A phenylalanine sits at the heart of this binding site, on a strand that offers a partner both backbone hydrogen bonds and a greasy surface. It belongs to the target, an IrrE N-terminal-like domain-containing protein from Lactobacillales.

Target sequence: MLPKKIKIAGVNYKVDLKELMPLSELERNDCHFQMGWCIEPTTTIEVNSVMSKEKIKQTLIHEMVHGLMHESGLDSELENEEEITNRLSLVLYQTLKDNDFTFIRK

The starting design is a 63-residue minibinder: GYEFPVRSIRARGIPLDEIPNADPNKPIDIYVYDEDGGEPVVLHLTHEQAVAFVRRFRELKNQ

Predicted complex (target, then binder):
Amino acid sequence: MLPKKIKIAGVNYKVDLKELMPLSELERNDCHFQMGWCIEPTTTIEVNSVMSKEKIKQTLIHEMVHGLMHESGLDSELENEEEITNRLSLVLYQTLKDNDFTFIRK
Amino acid sequence: GYEFPVRSIRARGIPLDEIPNADPNKPIDIYVYDEDGGEPVVLHLTHEQAVAFVRRFRELKNQ
């Protein structure tokens, strides 16, 4: 079950699983499909509900990394934030899947 | 945001041209690819959503 919120650096980010742009409004020369969105001003993460369960989970971790970047201030320091987030979130997602980190909470 | 470039699309088990004539009560899985031969993102769409998505994709590609 997808969490309803994620706390990042003490800030509660609301997690909304919803249909995002079902009629894709894409740039004239490029077609893009919206998988997720981290909306820092309202501390909200949105994930597109039409995707597979695994892609939904992966996307949540991708948006969580954007939240990490924002709360740490790295987003204002980096020119290539999206590239970093893409690469880091894929590895992070797999790491979270392959391991049990509950010991940190003890 | 997290966006996926859509270079090509395929529908599971049905040609794209036949989607408008398919059973309107059956969902359609659309595979979206950011490159030919790559791993797609799978969309679980209603018939109405699939018709609109394919139409919009073709419109954008034809400019």

Every structure here is a prediction, and every statement about binding is inferred from those models rather than measured.

At the outset, the binder's first strand and the loop after it, from Tyr2 to Val6, run along target Cys31 to Gly36, a stretch that includes that phenylalanine, Phe33. The binder's fourth strand lies against target Val50 and Met51, and its tail reaches target Cys31. Each trial edits the baseline, meaning the best binder so far, and is compared with it.

Q: What does Y2H/V6I/L43F do to the starting design?

A: It is predicted to diminish binding sharply. Binder Tyr2 normally rests against target Met35, Gly36, Thr59 and His62, while binder Val6 and Leu43 both touch target Phe33. The variant cannot be placed reliably, so the blame can't be divided.

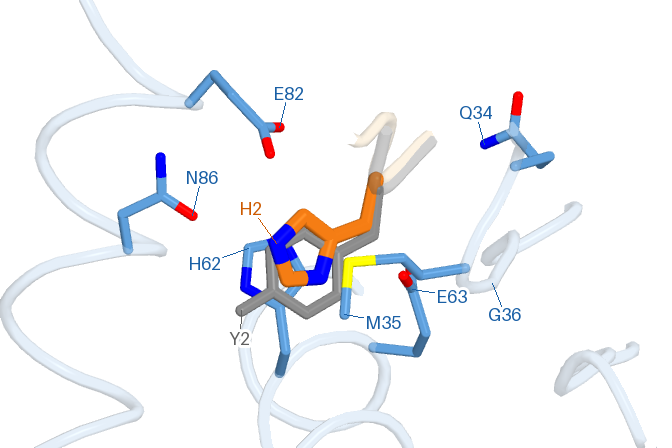
Y2H near target Met35, Gly36 and His62, with the old side chain in gray, the new one in orange and target residues in blue. The close-ups each come from a single predicted structure, whose polar contacts are dashed; only those that persist from model to model count as bonds in the text.

Q: How does E3D, a shorter acid on the first strand, compare?

A: Predicted binding is about level, and the baseline stays. Binder Glu3 touches target His32 and Gln34, whereas aspartate reaches only His32. Elsewhere, binder Tyr2 gains a hydrogen bond to target Gln58 and binder Lys61 leaves target Cys31, changes that may cancel out.

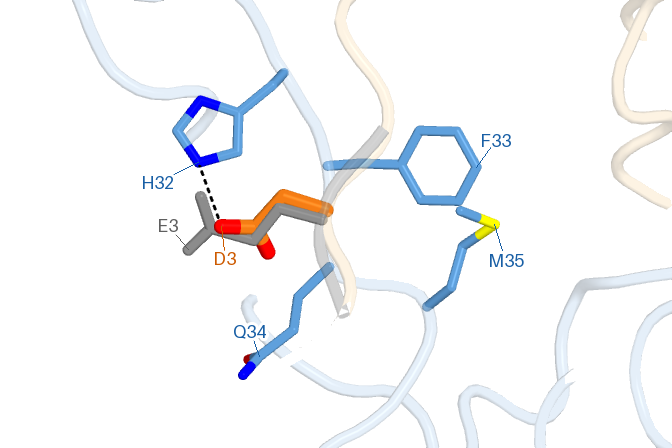
E3D beside target His32 and Gln34.

Q: What about Y2R/P5F/Q63W?

A: This is a far poorer predicted binder, with no dependable pose. It replaces the binder's Tyr2 ring with a flexible charge, removes the rigid proline beside target His32, and enlarges a terminal residue that only grazes target Asn29. Any of these could contribute.

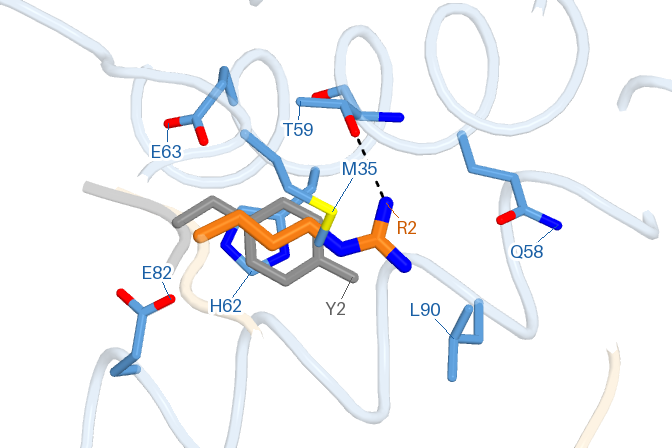
Y2R among target Met35, Thr59, His62 and Glu63.

Q: And E3W, which puts a large ring on the first strand?

A: E3W is predicted to boost binding and joins the baseline. The tryptophan keeps glutamate's contacts with target His32 and Gln34 and adds Arg28 and Phe33, probably because a broad ring covers this surface better than a small acid. Binder Val32 and Val41 also reach target Phe33, and binder Val42 gains a backbone hydrogen bond with target Ser52.

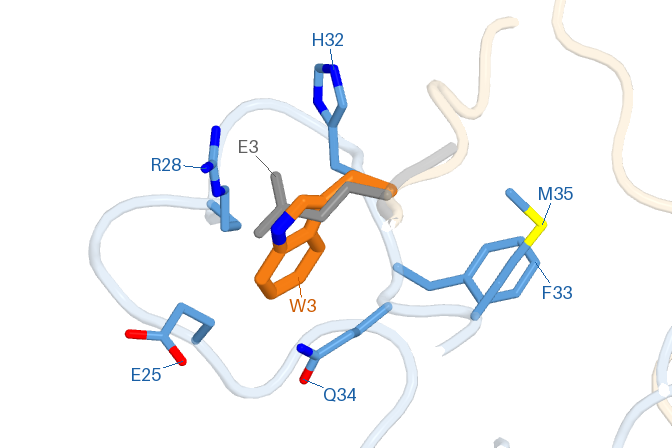
E3W with target Arg28, His32, Phe33 and Gln34.

Q: Where does F4Y/F53W/R56L lead?

A: To a poorer predicted binder. Binder Tyr4 keeps phenylalanine's contacts with target Phe33 and Met35. On the binder's second helix, Trp53 extends beyond target Leu23 to Leu26 and Phe33, and binder Leu56 meets target Leu23, Leu26 and Glu27. These added contacts don't explain the decline.

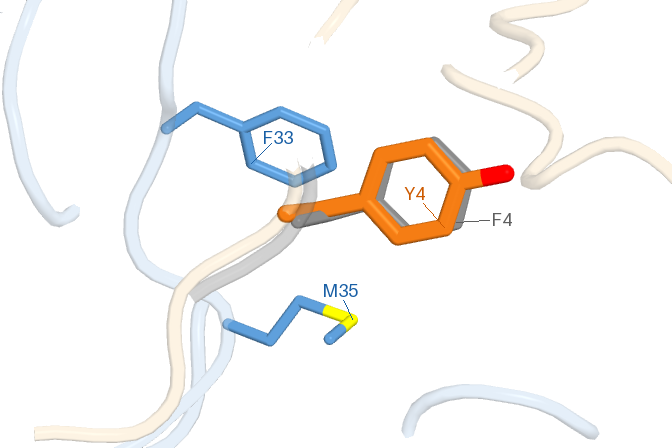
F4Y next to target Phe33 and Met35.

Q: What happens with F4M/L43Y/R56A?

A: Predicted binding falls steeply, and the complex becomes uncertain. In the baseline, binder Phe4 and Leu43 both lean on target Phe33, while binder Arg56 is peripheral. Disturbing that nonpolar cluster is a plausible cause, though no edit is isolated.

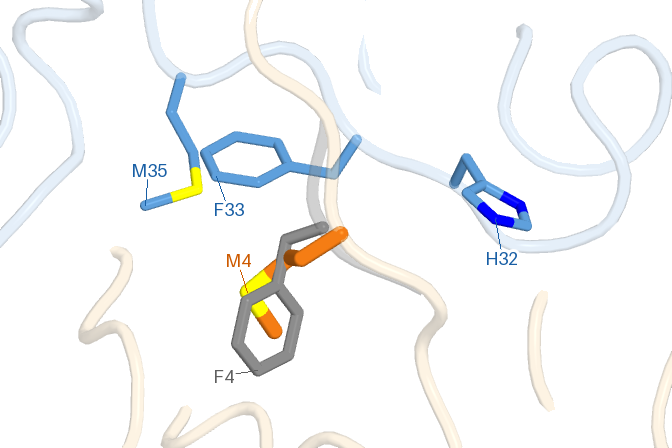
F4M with target His32, Phe33 and Met35.

Q: How does the first strand take Y2R/W3F/F4Y?

A: The set is predicted to diminish binding. Binder Arg2 forms hydrogen bonds with target Thr59 and Glu63, but gives up tyrosine's bond to target Gln58 and brings its positive charge near target Lys55. Binder Phe3 trades target Arg28 and Phe33 for Leu26, while binder Tyr4 keeps the old contacts. The fourth strand also loses its backbone bond to target Ser52.

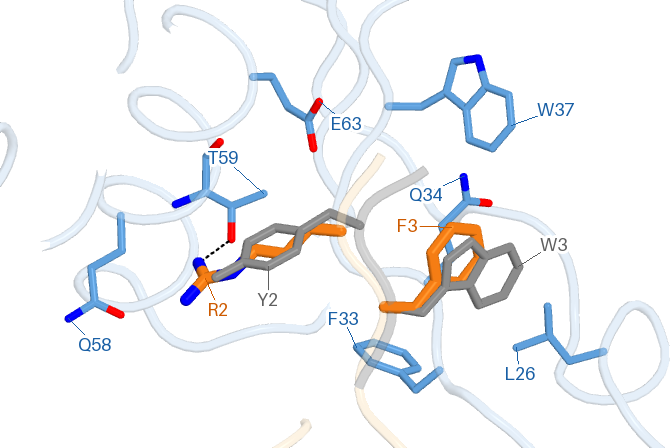
Y2R/W3F with target Leu26, Gln34, Thr59 and Glu63.

Q: What comes of R56N, on the second helix?

A: Predicted binding hardly moves, and the edit is not kept. Binder Arg56 only brushes target Leu23 and Asn29, and asparagine likewise just skims Leu23. Small gains and a loss elsewhere seem to balance.

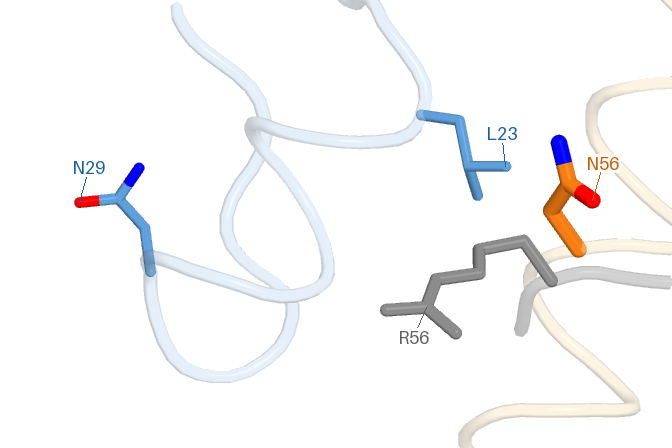
R56N near target Leu23 and Asn29.

Q: What does L45Q do on the fourth strand?

A: It makes a much poorer predicted binder, with no trustworthy placement. Binder Leu45 sits against target Val50, whose hydrocarbon side chain offers an amide no hydrogen bonds. This spot probably needs a nonpolar partner.

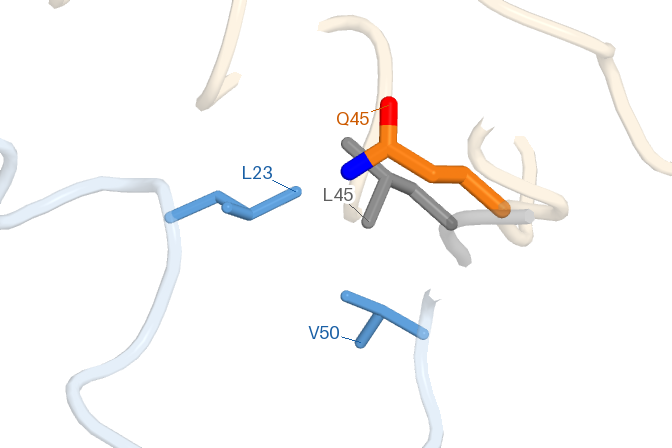
L45Q beside target Leu23 and Val50.

Q: How about F53M/F57L/K61I, toward the binder's tail?

A: Together they are predicted to diminish binding greatly. The edits remove the binder's Phe53 ring from target Leu23 and its Phe57 ring from target Cys31, which binder Lys61 scarcely reaches. Without a reliable model of the new complex, the cause stays open.

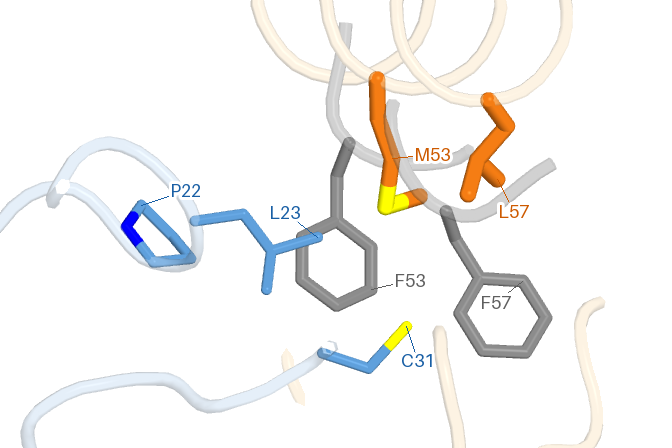
F53M/F57L overlaid on the baseline pose, with target Pro22, Leu23 and Cys31.

Q: What is the effect of R56Y?

A: The variant is a poorer predicted binder. Tyrosine settles against target Ser24, where arginine made only glancing contacts nearby. Binder Val6 loses its packing against target Cys31, but other contacts appear, so there is no clear explanation.

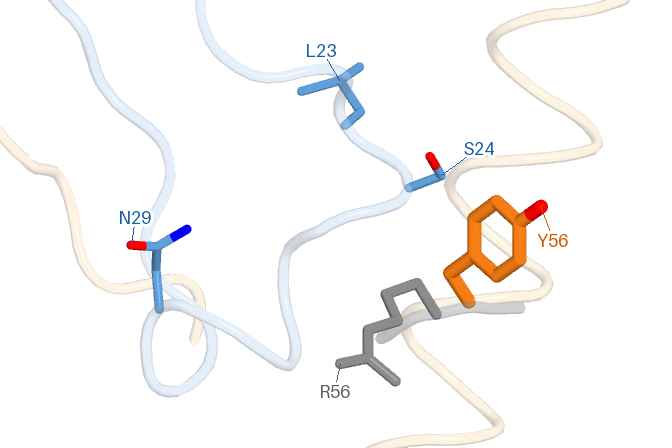
R56Y with target Leu23, Ser24 and Asn29.

Q: And L43Q, back on the fourth strand?

A: Predicted binding drops sharply, leaving no convincing pose. Binder Leu43 nestles against target Phe33 and Met51. Burying a polar amide there would likely cost its hydrogen bonds to water and return little.

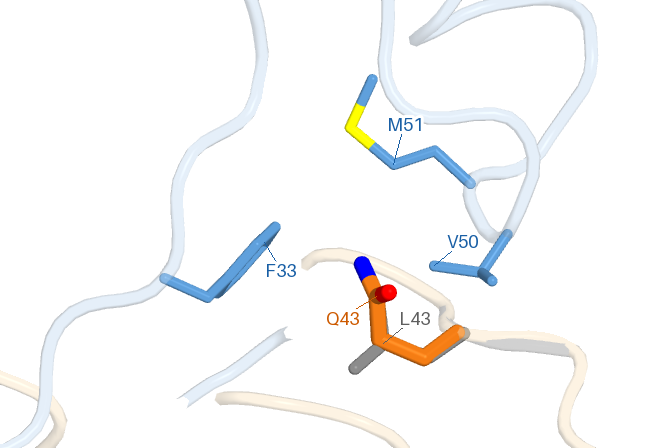
L43Q overlaid on the baseline pose, with target Phe33, Val50 and Met51.

Q: How does Y2W/V42A/R56Q fare?

A: It is predicted to diminish binding. Binder Trp2 occupies much the same site as tyrosine but hydrogen bonds to target Asn86 instead of Gln58. Binder Ala42 retains the backbone bond with target Ser52, and binder Gln56 meets target Ser24 and Leu26. Binder Val6 loses target Phe33, but nothing singles out a cause.

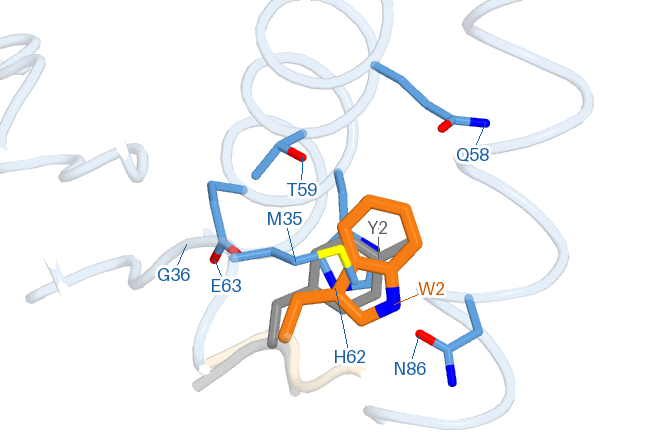
Y2W among target Met35, Gln58, His62 and Asn86.

Q: What follows when F53A trims a ring from the second helix?

A: The result is a better predicted binder and the new baseline. Alanine still touches target Leu23, and now binder Val32 and Leu43 do too, while binder Val6 reaches target Leu26. The small side chain may let the target helix settle closer, outweighing the contacts that binder Phe57 and Leu60 lose with target Cys31.

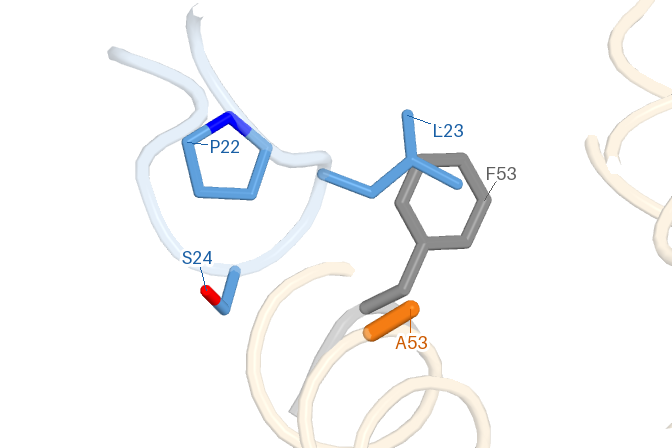
F53A beside target Pro22, Leu23 and Ser24.

Q: What about V32L/R56Q/L60M?

A: This set is predicted to boost binding greatly, and all of it enters the baseline. On the binder's third strand, Leu32 meets target Phe33 where valine met target Leu23. Binder Gln56 keeps target Ser24 but drops arginine's hydrogen bond to the backbone of target Leu26. Binder Met60 lies against target Leu26 and Cys31, and its backbone hydrogen bond shifts from target Arg28 to Glu27. Better nonpolar fit may be responsible, although binder Val6 loses some packing and no single edit can claim the gain.

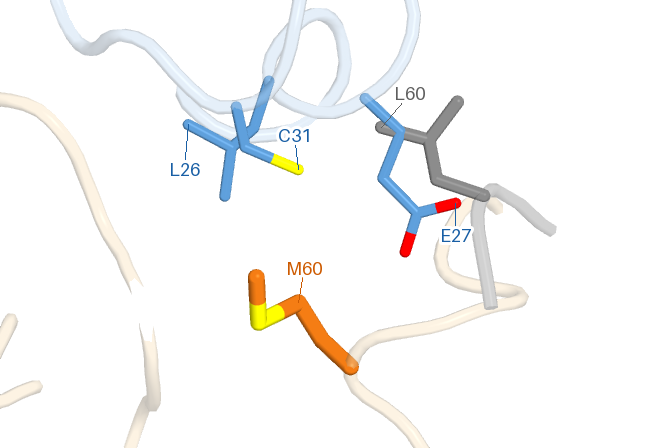
L60M with target Leu26, Glu27 and Cys31, the earlier binder overlaid on the variant's pose.

Q: What does F4V do by itself?

A: It yields a far poorer predicted binder. Valine keeps the backbone bond to target Phe33 and touches both Phe33 and Met35, so local contacts don't explain the drop. Binder Val41, Ala53 and Phe57 lose target Met51, Ser24 and Leu23 respectively, suggesting that phenylalanine helps seat the wider interface.

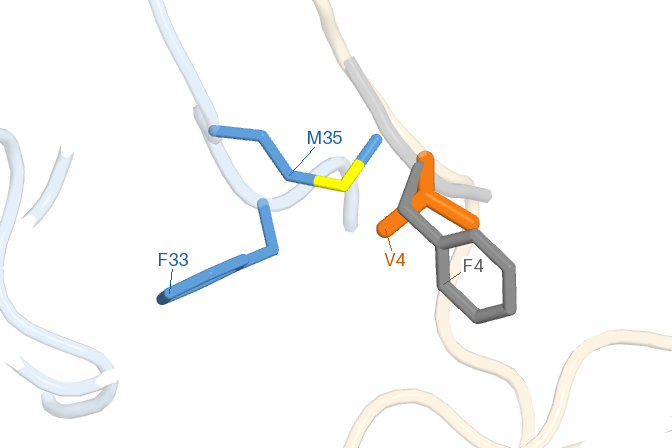
F4V next to target Phe33 and Met35.

Q: How does Q56S/F57R/E59V compare?

A: It is predicted to diminish binding. Binder Ser56 gains a hydrogen bond to the backbone of target Ser24. However, binder Arg57 hardly reaches the target Leu23, Leu26 and Glu27 patch that phenylalanine covers, and binder Val59 loses a backbone hydrogen bond to target Glu27. Those losses probably outweigh the gain.

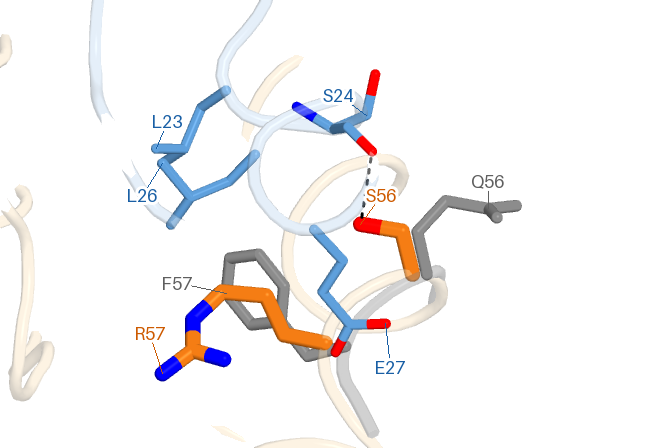
Q56S/F57R along target Leu23, Ser24, Leu26 and Glu27.

Q: What happens with F4L/L45Y/F57W?

A: Predicted binding is greatly diminished. Binder Leu4 keeps phenylalanine's contacts, and binder Tyr45 stays on target Val50 while adding a hydrogen bond to the backbone of target Leu23. Binder Trp57 holds target Leu26 but loses Leu23 and Glu27. Poorer shape matching is possible at any of these sites.

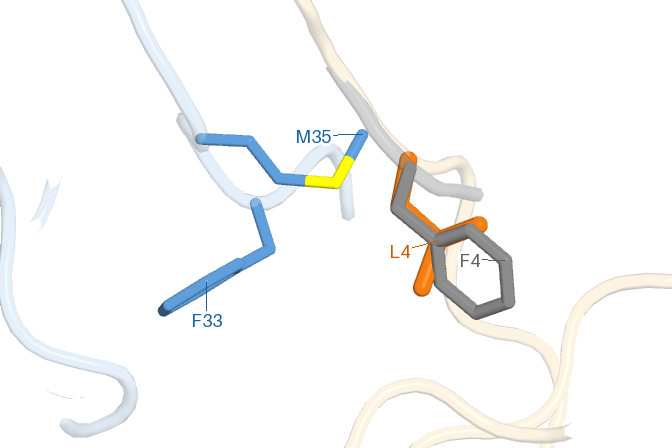
F4L next to target Phe33 and Met35.

The best design overall carries E3W/V32L/F53A/R56Q/L60M. It is a far better predicted binder than the start, with a confidently modelled interface.

Final sequence: GYWFPVRSIRARGIPLDEIPNADPNKPIDIYLYDEDGGEPVVLHLTHEQAVAAVRQFREMKNQ

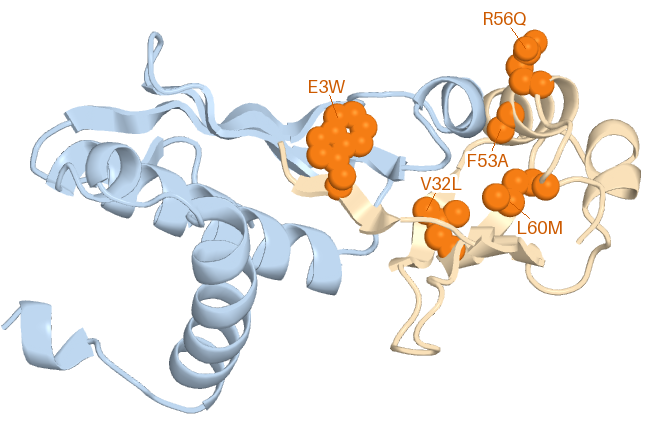
The final complex, with the target in pale blue, the binder in pale orange and side chains that differ from the start as orange spheres.

The predictions favor a binder that pairs its backbone with the target's around Phe33 to Gly36 and Val50 to Ser52. On the binder's first strand they favor aromatics: Tyr2 against target Met35, Gln58 and His62, Trp3 across target His32 to Gln34, and Phe4 beside target Met35. On the fourth strand, leucines at 43 and 45 suit the nonpolar patch of target Phe33, Val50 and Met51.

Facing the target helix that holds Leu23 and Leu26, the models prefer a small alanine at binder position 53. Hydrophobic Phe57 and Met60 in the binder's tail and Leu32 on its third strand complete the fit, though their support comes only from combined edits. The predictions argue against glutamine in place of either fourth-strand leucine, valine at binder position 4 and tyrosine at binder position 56. They also caution against adding bulk just to gain contacts, since a design that touches more of this target can still be a poorer predicted binder.